Mutations in a minibinder against an acyl carrier protein

The starting design was a 70-residue minibinder that laid its strands and a helix against a mostly helical patch on the acyl carrier protein of Corynebacterium argentoratense. All structures and outcomes described here were computed, and none has been tested by experiment.

Target sequence: MSDSFTPRVVNIISDATGLDAPMITPESTIDGLGIDSLSLIDICVRCEDEFGVRITDEDALGWRTIADMVDFVDGHSSR

Starting design: SRRRRYNFEMSEEEQEFDIREVAERHSNAEVEEDDDTTTVKYTLPNGRRLTYTFTKKPGSDTVRVEVEVD

The predicted pose of the binder on its target:
Amino acid sequence: MSDSFTPRVVNIISDATGLDAPMITPESTIDGLGIDSLSLIDICVRCEDEFGVRITDEDALGWRTIADMVDFVDGHSSR
Amino acid sequence: SRRRRYNFEMSEEEQEFDIREVAERHSNAEVEEDDDTTTVKYTLPNGRRLTYTFTKKPGSDTVRVEVEVD
């Protein structure tokens, strides 16, 4: 079907944080959405299982926007 | 080895906010406070268990966070 990662990552974020999916855009910053550090770890763990990626502290620390997160998952996905 | 997957630091103010957010999102989250240590545990819908250990750093207003998955 579609090979887009953005909708799948947005759904994971929405489920983990309770944010409405339309509020989560690639240009949104993680801080600007109010995503706390613990929720970010939650999101990372879900992404690892969903996409078959490995996400380290250093990887997540480097993300500022949702686009950064999506680009990482896209570039490392085995699925 | 697999018990410690993420390590980072945050302020005590951020700790308070983050724990509140987790408790709101995960109604069965367990929070336990001890001397300089706070532990938060919950299980994700996919079955992964997350254990957060917040340890206050001596002489600092920062907290070390260690996260265990599974």

Binder V22, Y52 and F54 gathered around target L38, binder Y6, F8 and V67 covered target I41, and binder L44 and V69 rested on target V45. Polar contacts bordered this hydrophobic strip. Binder H26 and Y42 hydrogen-bonded to target D42, binder N46 and R48 engaged target D49, and the backbone of binder N7 bonded to target D57. Binder D18 lay near a like charge, target D36.

The predicted effect of D18->F + V67->I on binding was detrimental. In the starting design, helical D18 lay against target D36 and L38, and V67 on the fifth strand touched target I41. The variant could not be placed reliably on the target, so no new contacts were available to explain the loss. The starting design remained the incumbent, the best design so far.

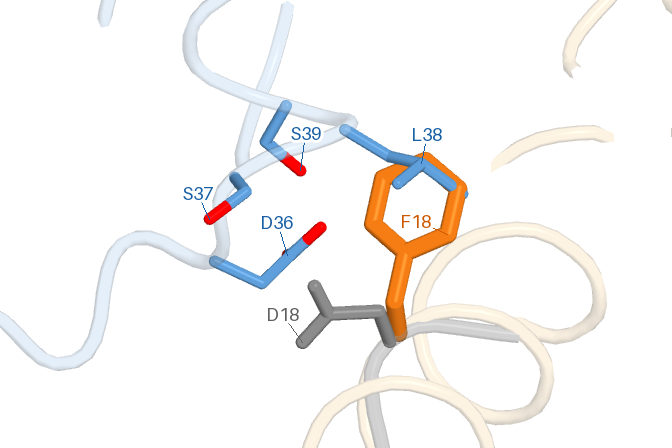
D18->F overlaid on the earlier pose near target D36, S37, L38 and S39, with the old side chain gray, the new one orange and target residues blue. Only one of the repeated predictions is pictured each time, with dashes for its possible hydrogen bonds; the discussion ignores those that don't recur across predictions.

Once R4->Q + Y6->F + F17->R was introduced, the design became a tighter binder in the prediction. Position 4 made no lasting contact in either form, and position 17 gave up only a marginal one with target D36. On the first strand, removing the hydroxyl of Y6 cost hydrogen bonds to target E48 and the I55 backbone, while the ring kept target I41 and D57 and added C44. A purely nonpolar ring may suit this site better, although that change was not isolated. All three mutations were carried forward.

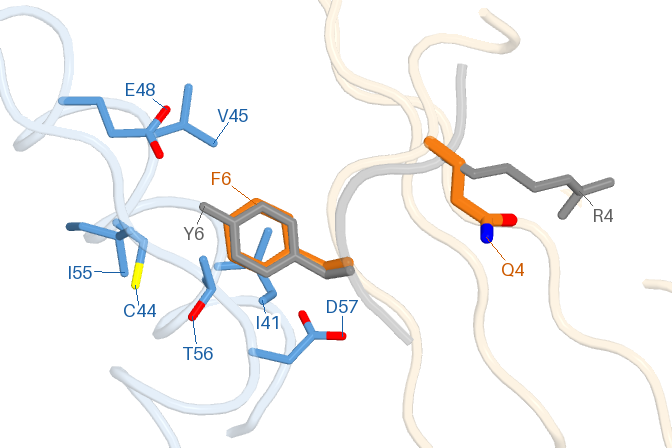
Y6->F and R4->Q, with target I41, C44, E48, I55 and D57.

The modelled complex with the binder bearing F6->Y + L50->F was much looser than with the incumbent. Y6 regained its bond to the target I55 backbone but left target C44. On the fourth strand, F50 reached target D42 as well as V45, while binder L44 and R48 lost target V45 and binder Y52 lost target I41. The larger ring may have crowded its neighbors off the hydrophobic strip.

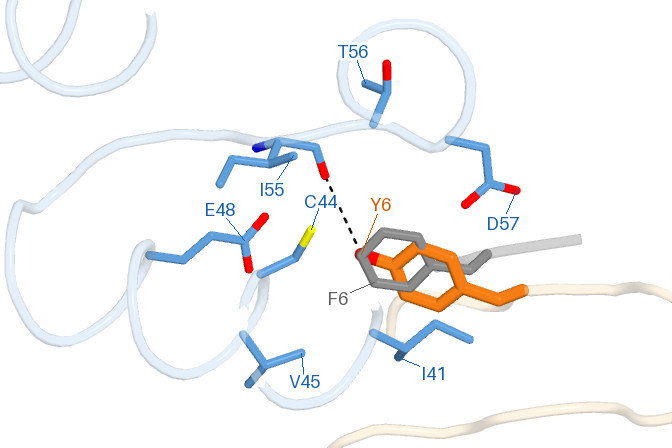
F6->Y, with target I41, C44, I55 and D57.

Variant R2->N gave about the same predicted affinity as the incumbent. Neither side chain at this loop position held a persistent contact with the target, which fits the neutral result. The mutation was not kept.

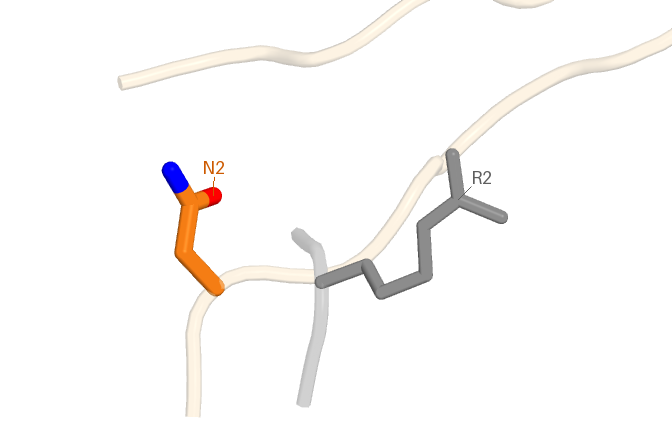
R2->N, with the old binder overlaid on the new pose and no target residue near enough to draw.

The D18->H + L44->H variant was expected to bind far more weakly than the incumbent. H18 removed the like-charge pairing with target D36, which formed a salt bridge with binder R17. On the third strand, however, H44 kept target R46 and lost V45. Binder R48 also stopped packing against target V45 and D49, and binder V22 left target L38. The lost packing plausibly outweighed the better charge balance.

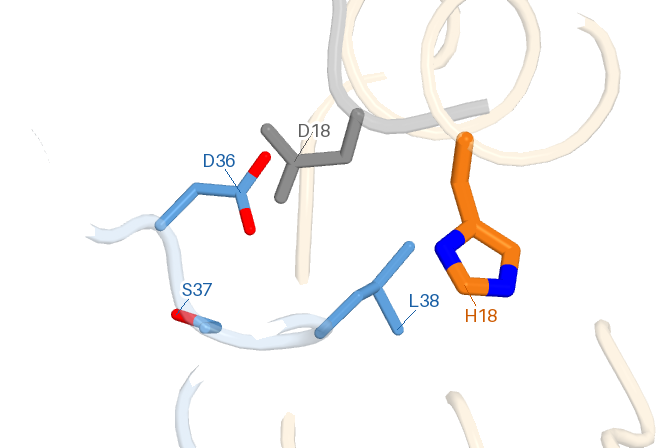
D18->H, with target D36, S37 and L38.

Placed in the incumbent, R5->H + F6->Y + Y42->R seemed unfavorable to predicted binding. R5, on the first strand, had formed a salt bridge with target E48 and lain against target R54, whereas H5 did neither. Y6 recovered its original hydrogen bonds. R42, on the third strand, gained a salt bridge to target D42 but came close to the positive target R46. The new polar bonds apparently did not offset the losses.

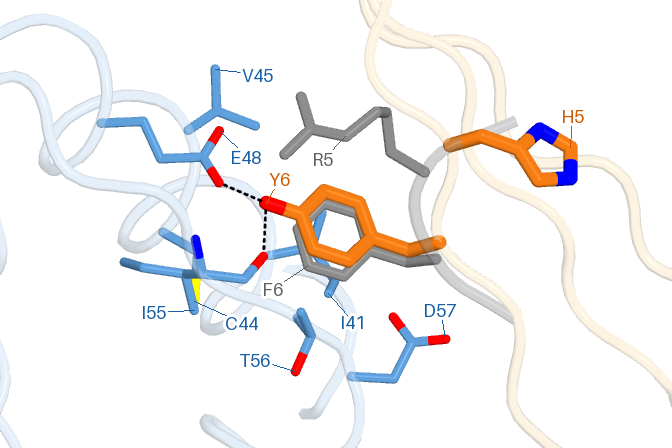
F6->Y and R5->H, with target I41, E48, I55, T56 and D57.

The computed effect of D18->L alone was detrimental to binding. Leucine still touched target D36 and L38, now without charge repulsion. However, binder F54 lost target L38, and binder R25 moved its hydrogen bond from the backbone of target T17 to that of A16. The aspartate may help keep nearby side chains in place despite its acidic neighbor.

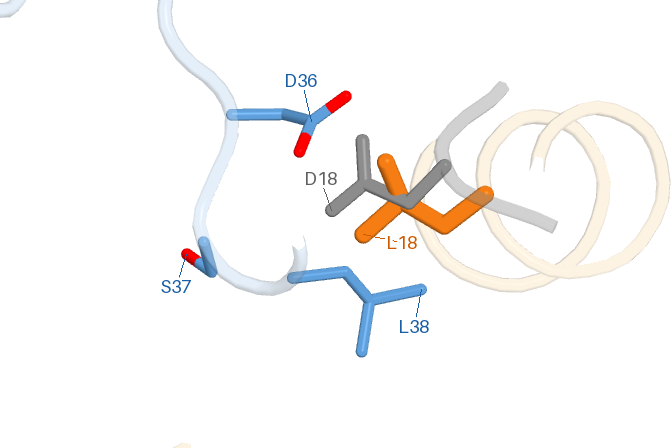
D18->L, with target D36, S37 and L38.

With R5->K introduced, the design became a weaker predicted binder. Lysine preserved the salt bridge to target E48 and stayed near the charge of target R54, but no longer packed against it. Binder Y42 and L50 gained contact with target D42, while binder R48 lost target V45. Positive charge alone thus seemed insufficient, perhaps because the flat guanidinium group of arginine can stack on another arginine.

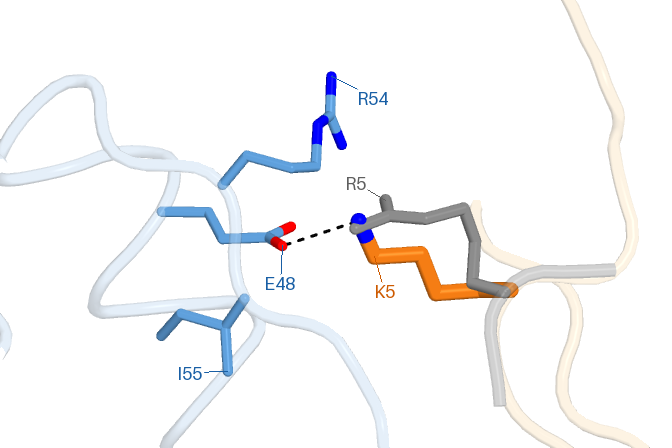
R5->K, with target E48, R54 and I55.

The complex with the binder bearing F6->L + N46->T was predicted to be looser than with the incumbent. L6 touched target I41, T56 and D57 but not C44. In the loop after the third strand, T46 only grazed target D49, to which asparagine had hydrogen-bonded. Either the missing ring or the shorter reach of threonine could have been responsible.

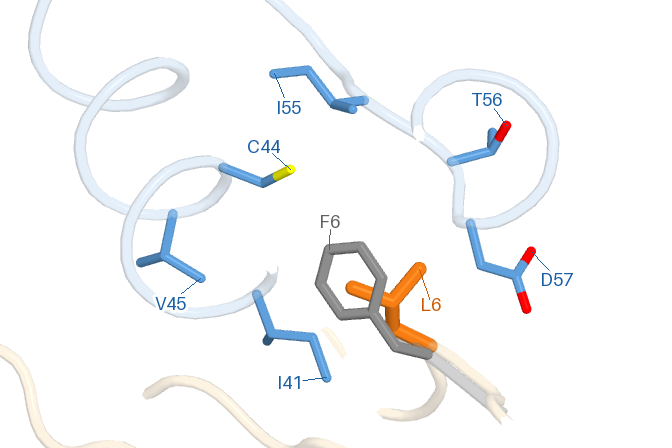
F6->L, with target I41, C44, T56 and D57.

Variant R5->S brought a loss of predicted affinity. The short serine kept neither the salt bridge to target E48 nor the packing against target R54. No other contact changed, which suggested that the arginine contributed directly.

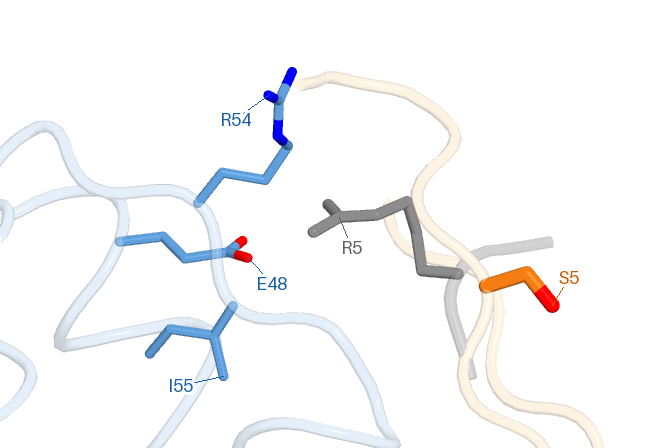
R5->S, with target E48, R54 and I55.

The variant with F6->L alone was expected to bind much more weakly than the incumbent. Phenylalanine had covered target I41, C44 and D57, and with leucine no dependable binding arrangement emerged. A broad aromatic face probably fits this surface better than a branched chain. The contacts did not explain why the loss was larger here than alongside N46->T.

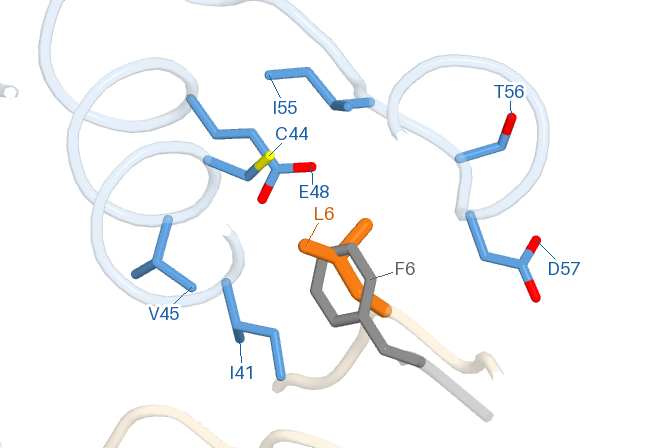
F6->L, with target I41, C44, E48 and D57.

In the prediction, Y52->S + V67->S appeared strongly unfavorable to binding. Y52, on the fourth strand, had bonded to the backbone of target L38 and lain against target L38 and I41, while V67 only brushed the latter. The variant's position on the target was uncertain. Loss of the tyrosine was the likelier cause, though placing serines in neighboring strands might also have weakened the binder's fold.

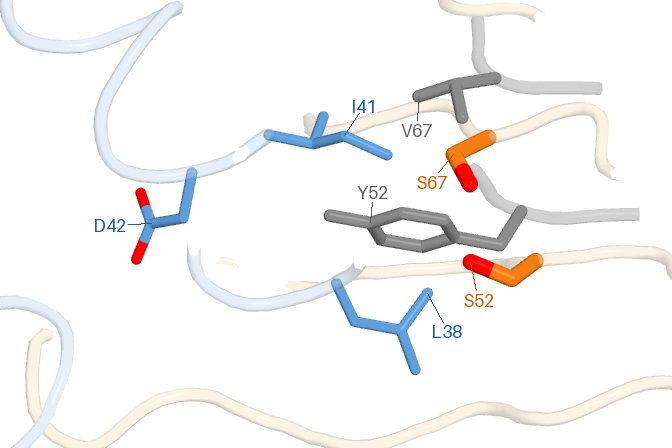
Y52->S and V67->S, with target L38, I41 and D42.

The effect of N46->Q on predicted binding was favorable. Glutamine kept the hydrogen bond to target D49 and also packed against that residue, presumably because its extra methylene let the loop reach farther. Elsewhere, binder R25 gained a hydrogen bond to target S39, as did binder Y42 to target D42. This variant became the incumbent.

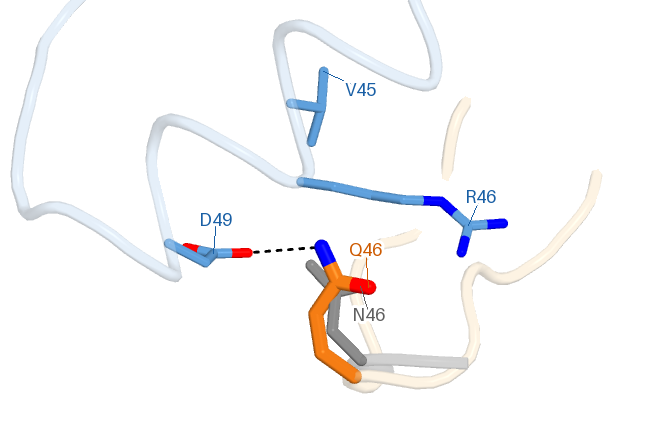
N46->Q, with target V45, R46 and D49.

Once R5->S was introduced into the new incumbent, the modelled binding weakened. Here R5 had bonded to the target I55 backbone in addition to engaging target E48 and R54. Serine merely skimmed target I55, T56 and D57, and a regained contact between binder F6 and target C44 evidently did not compensate.

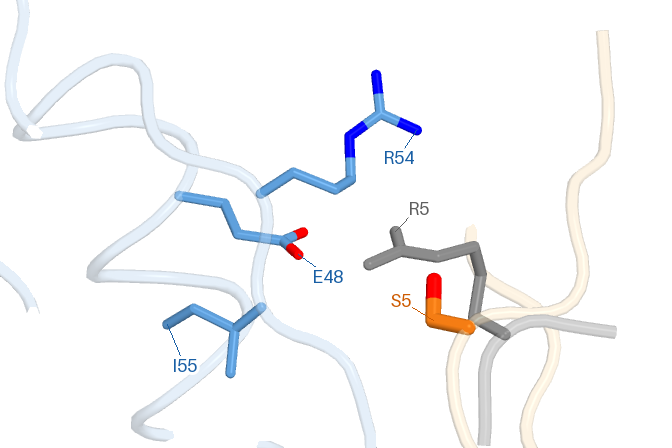
R5->S, with target E48, R54 and I55.

The complex with the binder bearing L44->A + R48->H + F54->W was computed to be far looser than with the incumbent. L44 and R48 had covered target V45, R48 had formed a salt bridge with target D49, and F54 had rested on target L38. No reliable placement was found for the variant. Reduced packing, lost charge and the bulk of tryptophan were all possible causes and could not be separated.

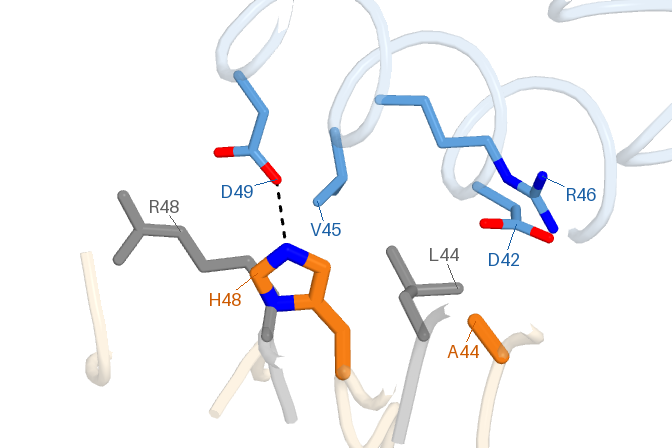
R48->H and L44->A, with target D42, V45, R46 and D49.

Variant E21->N + H26->K produced a gain in predicted affinity. On the helix, E21 had held a negative charge near target D36, whereas neutral N21 made only glancing contact. In the following loop, K26 turned a hydrogen bond with target D42 into a salt bridge, despite lying near target R46. Both mutations plausibly suited this acidic surface, and neither was tested alone. Both were carried forward.

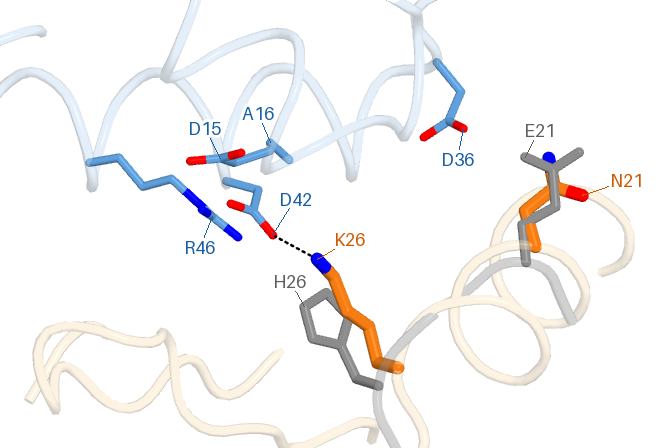
H26->K and E21->N, with target D15, A16, D36, D42 and R46.

The Y52->P variant was expected to show weaker binding than the incumbent. Proline still touched target L38 but lost the bond to its backbone and the packing on target I41. Binder Y42 also lost its bond to target D42, although binder D18 and N21 gained bonds to the target S37 backbone and D36, respectively. Proline lacks the reach of tyrosine and may also have distorted the strand.

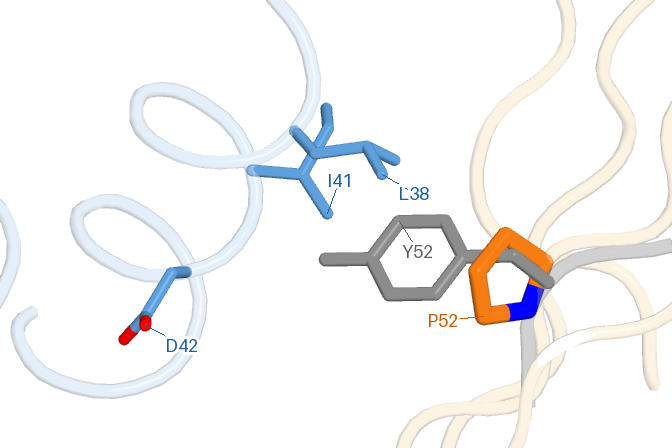
Y52->P, with target L38, I41 and D42.

The best design overall carried R4->Q + Y6->F + F17->R + E21->N + H26->K + N46->Q. It was predicted to bind far better than the starting design, and its interface was modelled with confidence.

Final design: SRRQRFNFEMSEEEQERDIRNVAERKSNAEVEEDDDTTTVKYTLPQGRRLTYTFTKKPGSDTVRVEVEVD

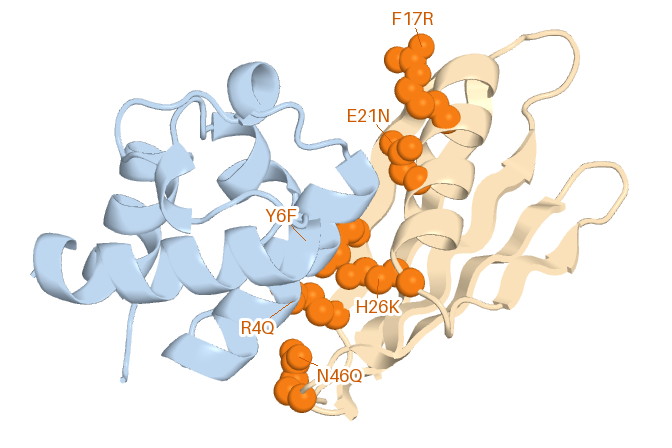
The final complex, with the target pale blue, the binder pale orange and the side chains that differ from the start as orange spheres.

Overall, the predictions favored close nonpolar cover of target L38, I41 and V45. Binder F6 and F8 lay on target I41, binder V22, Y52 and F54 on target L38, and binder L44, L50 and V69 on target V45. Single mutations supported phenylalanine over leucine at binder position 6 and tyrosine over proline at 52. Around this strip, the predictions favored long side chains that reach the target's acidic residues: binder R5 for target E48, binder Q46 and R48 for target D49, and binder K26 for target D42, the last tested only together with a neutral residue at 21.

The changes to avoid, by the same predictions, were replacing binder R5, even with lysine, and trading binder D18 for leucine, although that removed an apparent repulsion. Variants that restored the hydroxyl at binder position 6, enlarged 50 or 54, or made 44 small or polar also fared worse, though always in company with other mutations. Added polar bonds generally did not pay where packing on the hydrophobic strip was lost.